User: The target is a DUF447 family protein from Caldisphaera: MLKNIYYEFIAFTCNTRYSMPIGILFKDKPKFYVYKTTRLSKILNDKSLIYLLSPNDPLIYLKSLDHEIENEIKYVNGCPDLDNMGSVYLCYSRFLREDENGIEFECEKFEKIKGENLPYTRVYGCLVEMLILLTKIEANVIEDWFLDYAKGLKWCVERASKMDEKYVRISNEIFKRIERHFK

The starting design is a 64-residue minibinder: MTEEEREDRLVRKYLAYLKREARRVLGDPEVARDMIEVLDSAYRSPGGRIFLLPKAREHYRARS

Backbone model:
């Protein structure tokens, strides 16, 4: 797991039959922020156990937003059984602080219990897309919208990596080379 | 060979191509190495493999 990167998970809570997509920022300990408008902010307390799914099927994110996935899974002792759905992690969450808009938590313990695959992050998707775009340009496959697309991808990297210098440097180098082919 | 195995082979072939391109087009060797780590991380994620497959298909169809 890379530092200063948002990873995309689906959070499931025990004894609630509730889930929602959540981005977790990996610093020294994984951290996340929950808006006070969400039900999750009312479920979590000073210390809570959260099941985090990195799904094999991206449609599961949509089903969680619509609260359909909770009806499609089995719960054992009140906690979700996420077999065959992807990689599963436990976050033993701890309250850190509350501000006007929401609550920050951290995973004081973060452990993988199931699955071999890494969770998804937009950082690698957007960087890979930038590289592919550059390879097309280098092969003289150039379209007018490529520059604007590259700008959007660069923005994606910056936000999803929390401006981490490592990933920003990659995006800047690719962008400079793309930019050369446009005024 | 199953369809899944054929798809995975195609993605791995495209991944190798992208790693070669990263080394070729990125001037800073440290940046190229870090981009290769990104490519490997993408392959190790189901979301990344799902993303890479249509790109690989487009790339090799265009070159046939």

How does it sit?

Reply: Binder L18, M35, V38 and L39 cover a hydrophobic patch that includes target Y124, L127, V128, L131 and I170. Salt bridges flank it, and binder residues 44 to 49 follow a target loop around N117 and L118. All structures and binding effects here are computed, not measured.

User: Binder R49 hydrogen-bonds to target N117. Would switching to R49Q improve the design?

Reply: No, it is a predicted setback. Q49 finds no steady partner, and binder R44 lets go of target L118. Glutamine may be too short to secure this loop.

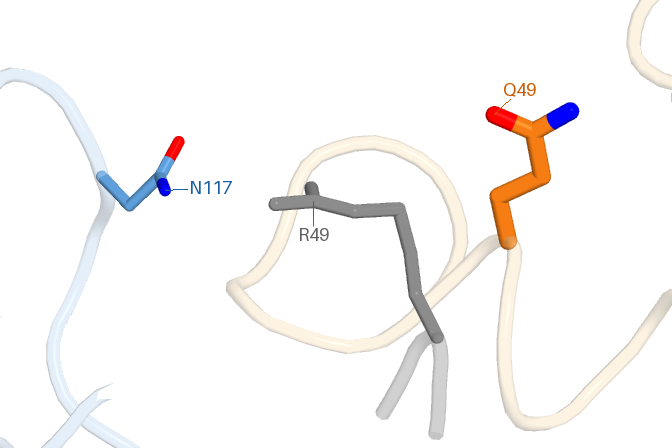
R49Q near target N117, with the old side chain gray, the new one orange and target residues blue. Only one of the repeated predictions is pictured each time, with dashes for its possible hydrogen bonds; some don't hold up in repeat predictions, and the text doesn't count them.

User: Binder R44 rests against target L118, and their backbones hydrogen-bond. What does R44G do to binding?

Reply: It weakens predicted binding. Both contacts disappear, perhaps because flexible glycine no longer holds the backbone in place.

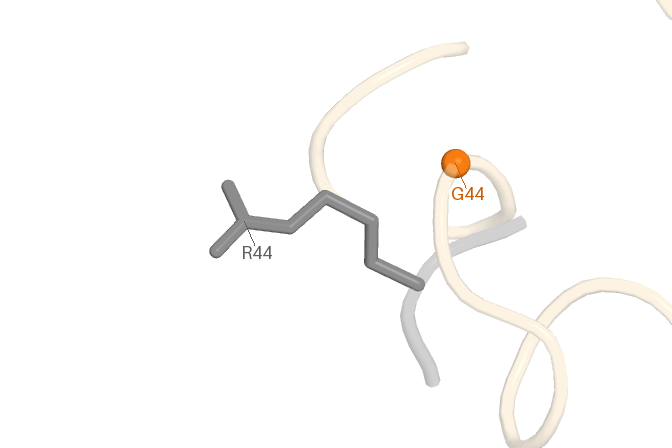
R44G, with the old binder overlaid on the new pose.

User: Binder L26 lies against target E173 and I174. Would L26E bind better or worse?

Reply: Far worse, by prediction. The glutamate gives up that packing and sits near target E173, where like charges probably repel.

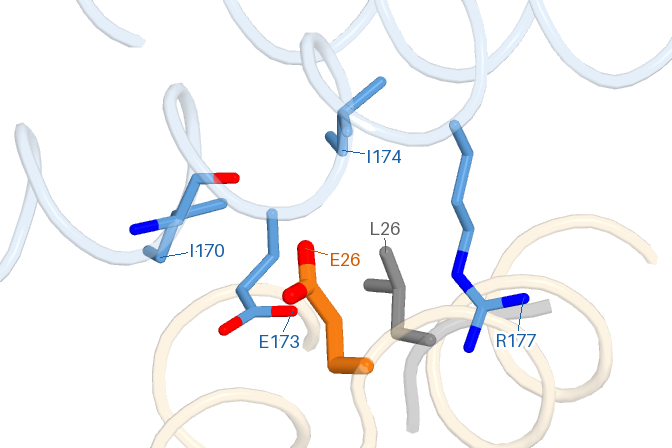
L26E with target I170, E173, I174 and R177.

User: Binder D34 touches target K166 and I170, and binder E37 forms a salt bridge with that lysine. Would adopting D34K with E37Y help?

Reply: No, a large setback is predicted, with no reliable placement of the binder. Removing both acids and adding a positive charge beside target K166 is a plausible cause, though neither substitution is isolated.

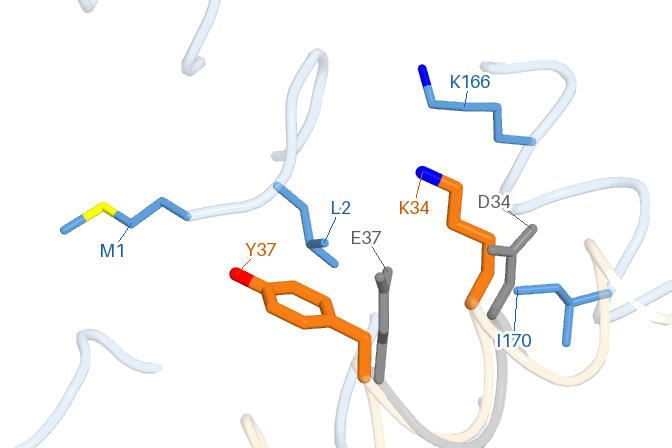
D34K and E37Y with target M1, L2, K166 and I170.

User: Binder V31 contacts target I170 and E173, while binder V38 nestles among target Y124, L127 and Y167. What do V31S and V38H do?

Reply: They greatly weaken predicted binding and leave the pose uncertain. Serine offers less nonpolar surface and histidine is bulkier and more polar, so either could spoil the fit.

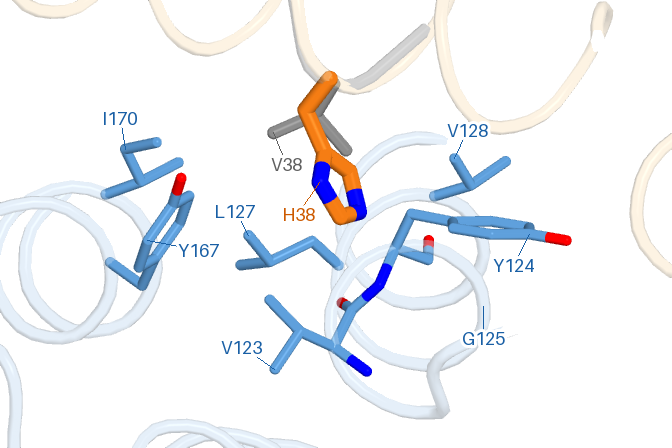
V38H overlaid on the earlier pose, with target Y124, L127 and Y167.

User: Binder L39 meets target V128 and L131. Is L39K better or worse?

Reply: Far worse in the prediction, which settles on no trustworthy pose. Burying a charge against these hydrophobic residues is probably costly.

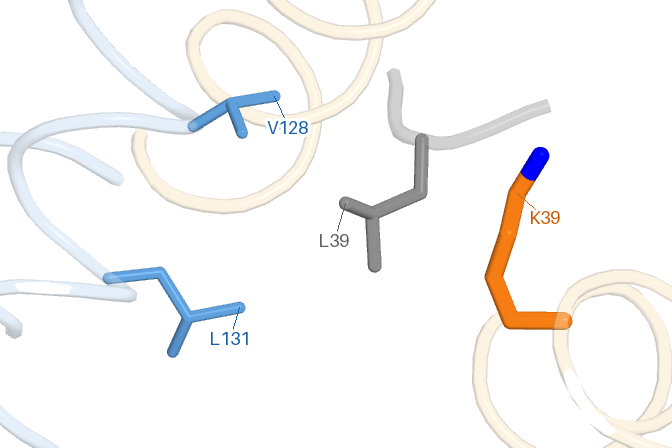
L39K overlaid on the earlier pose, with target V128 and L131.

User: Binder G48 only grazes target Y120. Would G48W be an upgrade?

Reply: No, it is predicted to be a lateral change. The tryptophan makes no lasting contact, so its bulk apparently adds nothing.

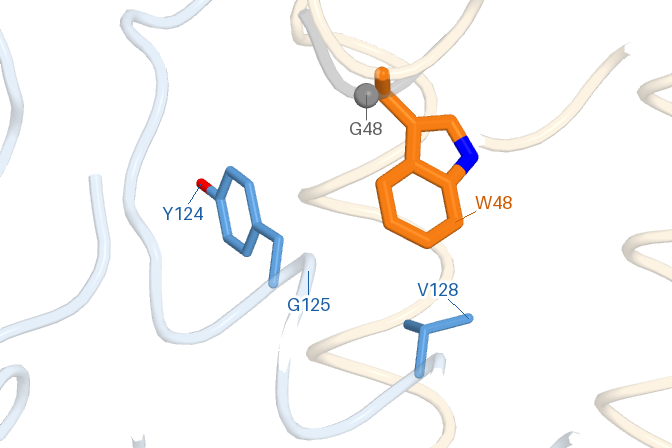
G48W with target Y124, G125 and V128.

User: Binder R24 brushes target E138, and binder R44 holds target L118. What do R24K and R44K do?

Reply: Nothing notable; predicted binding holds steady. K24 has no stable partner, while K44 keeps the packing and backbone hydrogen bond that glycine loses. Arginine itself seems dispensable there.

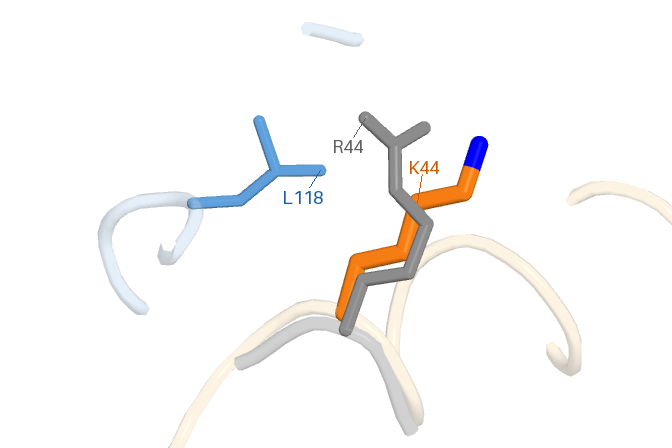
R44K with target L118.

User: Binder R49 bonds to target N117, and binder K55 pairs with target E129 while leaning on I132. Is R49I with K55L better or worse?

Reply: Far worse, as modelled. I49 loses its hold, L55 only skims its old partners, and the backbone bond to target L118 goes too. These nonpolar side chains probably cannot make up for the lost polar links.

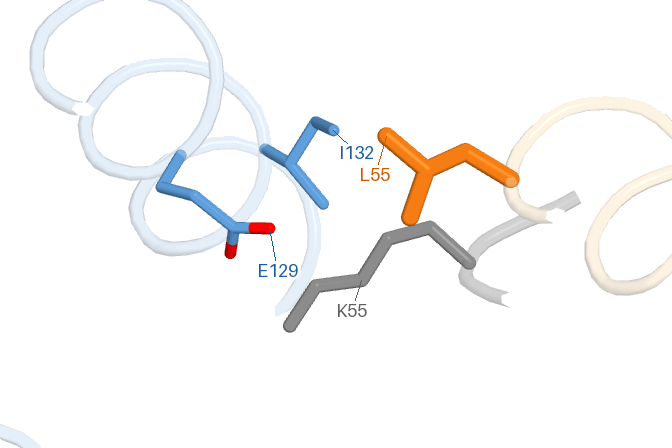
K55L with target E129 and I132.

User: Binder R24 is at the edge of target E138, and binder L26 covers target E173 and I174. Would combining R24K and L26E improve things?

Reply: No, it is a large predicted setback. The K24 backbone bonds to target R177, but E26 hardly reaches the target. L26E is the likely cause, since it is very damaging alone.

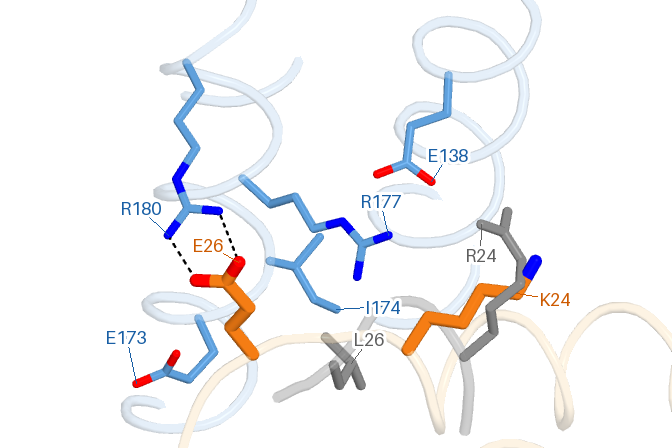
L26E and R24K with target E138, E173, I174 and R177.

User: Binder V25 touches target L134 and E138, with a backbone bond to R177, and binder L39 touches target V128 and L131. What do V25L and L39M do?

Reply: They strengthen predicted binding, so this mutant replaces the start as the working design. L25 keeps its contacts and adds target T135, while M39 retains only target L131. Leucine's longer reach may help, but the credit cannot be divided.

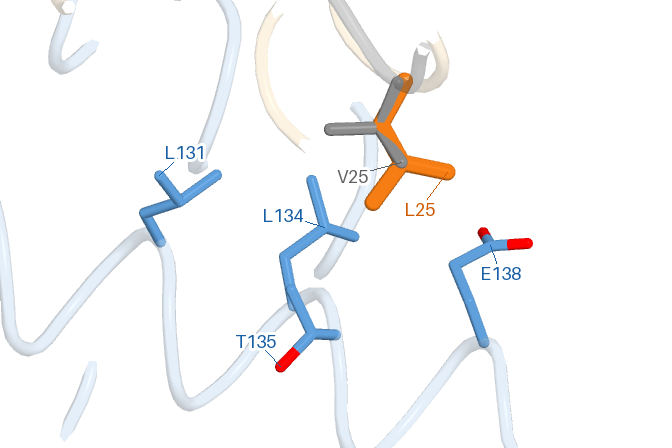
V25L with target L131, L134, T135 and E138.

User: Binder L18 sits on target L131 and I132, and binder E21 on target T135. Is L18R with E21P better or worse than the working design?

Reply: Worse, by prediction. R18 hydrogen-bonds to target T135 but leaves L131, while P21 keeps its contact. Lost hydrophobic packing and proline's strain on the helix could both contribute.

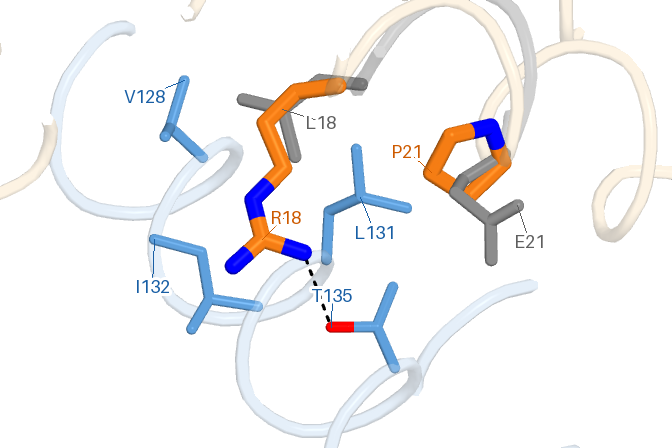
L18R and E21P with target V128, L131, I132 and T135.

User: Binder D34 lies against target K166 and I170. Would moving to D34Y help?

Reply: No, a setback is expected. Tyrosine touches the same residues, but binder S41 and R49 lose hydrogen bonds to target Y124 and N117. An acid may suit the neighboring lysine better.

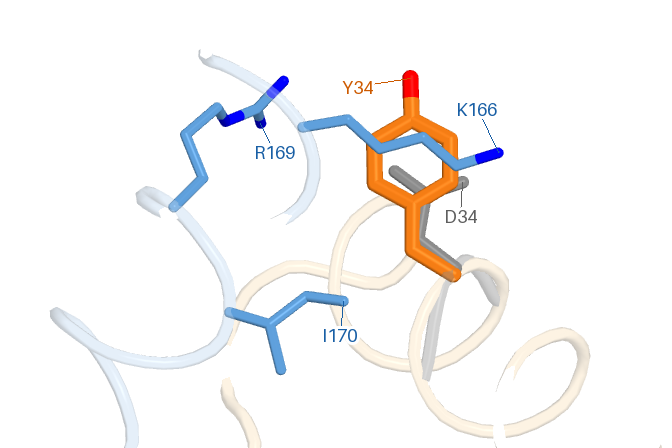
D34Y with target K166, R169 and I170.

User: Binder K55 bridges to target E129 and touches I132. What does K55E do?

Reply: It weakens modelled binding. E55 stays on target I132 and pairs with K136 instead, while some packing elsewhere is lost. The new salt bridge apparently does not compensate.

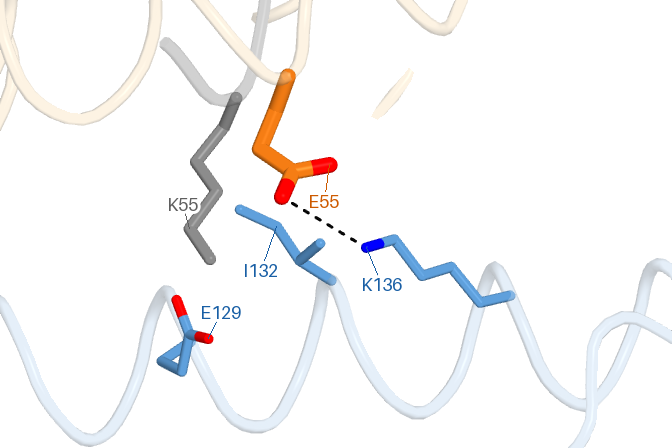
K55E with target E129, I132 and K136.

User: Binder G47 makes only glancing contact with target Y120. Is G47I better or worse?

Reply: Better in the prediction, and it joins the working design. I47 fits against target P58, Y61 and Y120. Covering this nonpolar surface seems to outweigh losses elsewhere, including binder R49's bond to target N117.

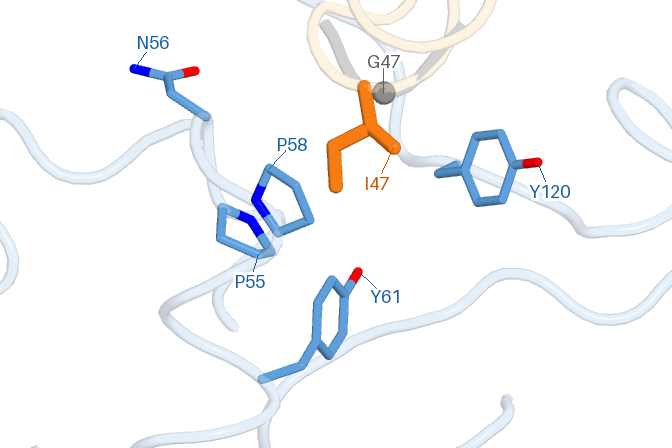
G47I with target P55, N56, P58, Y61 and Y120.

User: Binder M35 contacts target L127, V128, L131 and I170, while binder S45 now just skirts target L118, P119, Y120 and Y124. Would taking M35L with S45M improve the working design?

Reply: Yes, it is a predicted improvement, and both carry forward. L35 keeps all but target V128, and M45 settles against target P119, Y120 and Y124. Fuller loop packing may explain the gain, though neither substitution appears alone.

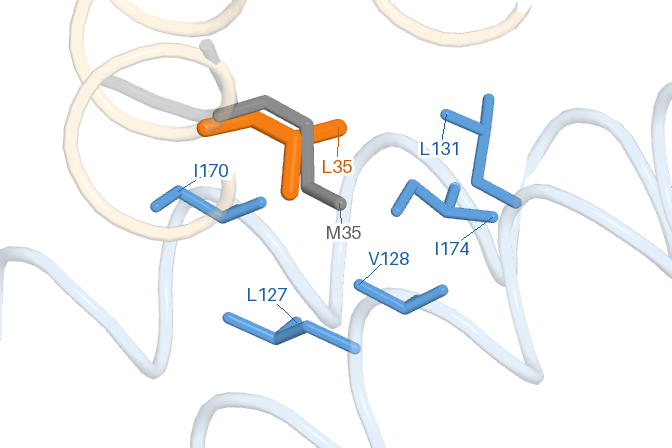
M35L with target L127, V128, L131, I170 and I174.

User: Binder E21 touches target T135, and binder M45 covers target P119, Y120 and Y124. What do E21T and M45N do?

Reply: They sharply weaken predicted binding. T21 keeps its contact, while N45 bonds to the target L118 backbone but leaves P119 and Y124. Lost nonpolar coverage is a likely factor, although threonine may also unsettle its helix.

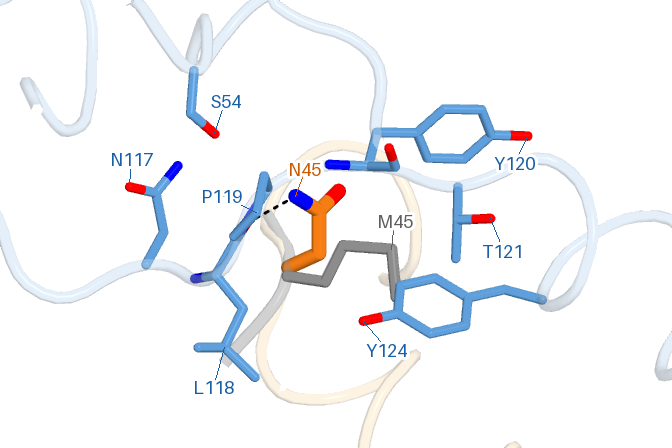
M45N with target L118, P119, Y120 and Y124.

User: Binder V31 meets target I170 and E173, and binder R44 holds target L118. Is V31L with R44Y better or worse?

Reply: About the same by prediction, so the working design stays. Y44 preserves the loop contacts. L31 adds target R169, but binder E30 loses its salt bridge there and binder L26 leaves target I174, so the changes may cancel.

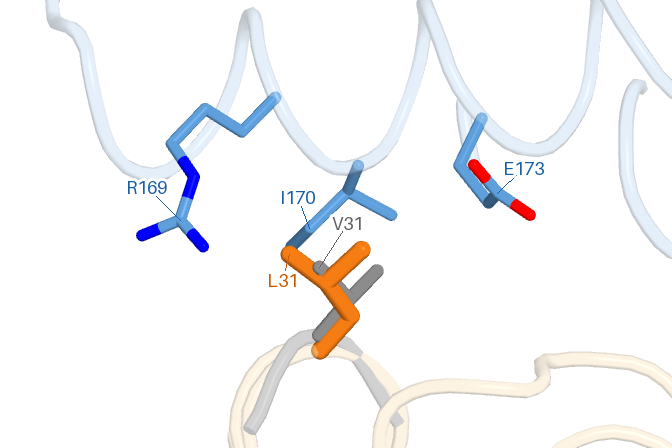
V31L with target R169, I170 and E173.

User: Which design comes out best?

Reply: The one carrying V25L, M35L, L39M, S45M and G47I, predicted to bind far better than the start, with a confidently modelled interface: MTEEEREDRLVRKYLAYLKREARRLLGDPEVARDLIEVMDSAYRMPIGRIFLLPKAREHYRARS

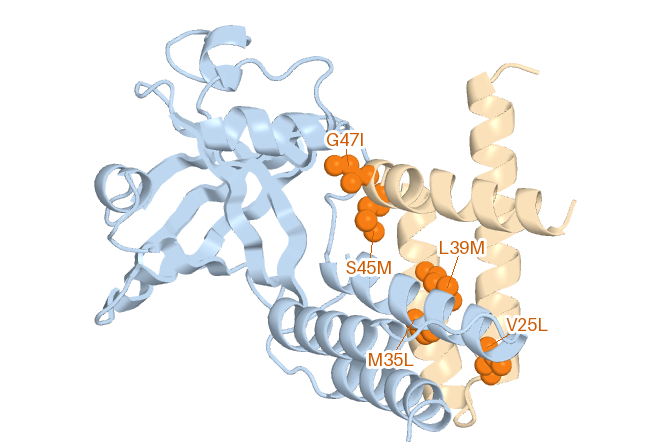
The final complex, with the target pale blue, the binder pale orange and side chains that differ from the start as orange spheres.

User: What does this target want from a binder?

Reply: The predictions favor a hydrophobic center, with binder L18, L25, L26, V31, L35, V38 and M39 covering the target helices around L127, L131 and I170. They favor extending that surface through binder M45 and I47 toward target Y120, Y124, P58 and Y61.

At the rim, they favor acids at binder 34 and 37 beside target K166, and lysine at binder 55 facing target E129. Binder 44 keeps its backbone bond to target L118 as arginine, lysine or tyrosine, but not as glycine. Binder R49 is best retained, although the final contacts do not explain why.

They disfavor lysine at binder 39, glutamate at binder 26 near target E173, and, more tentatively, trading nonpolar packing for a hydrogen bond. Added bulk seems useful only where it finds a matching surface.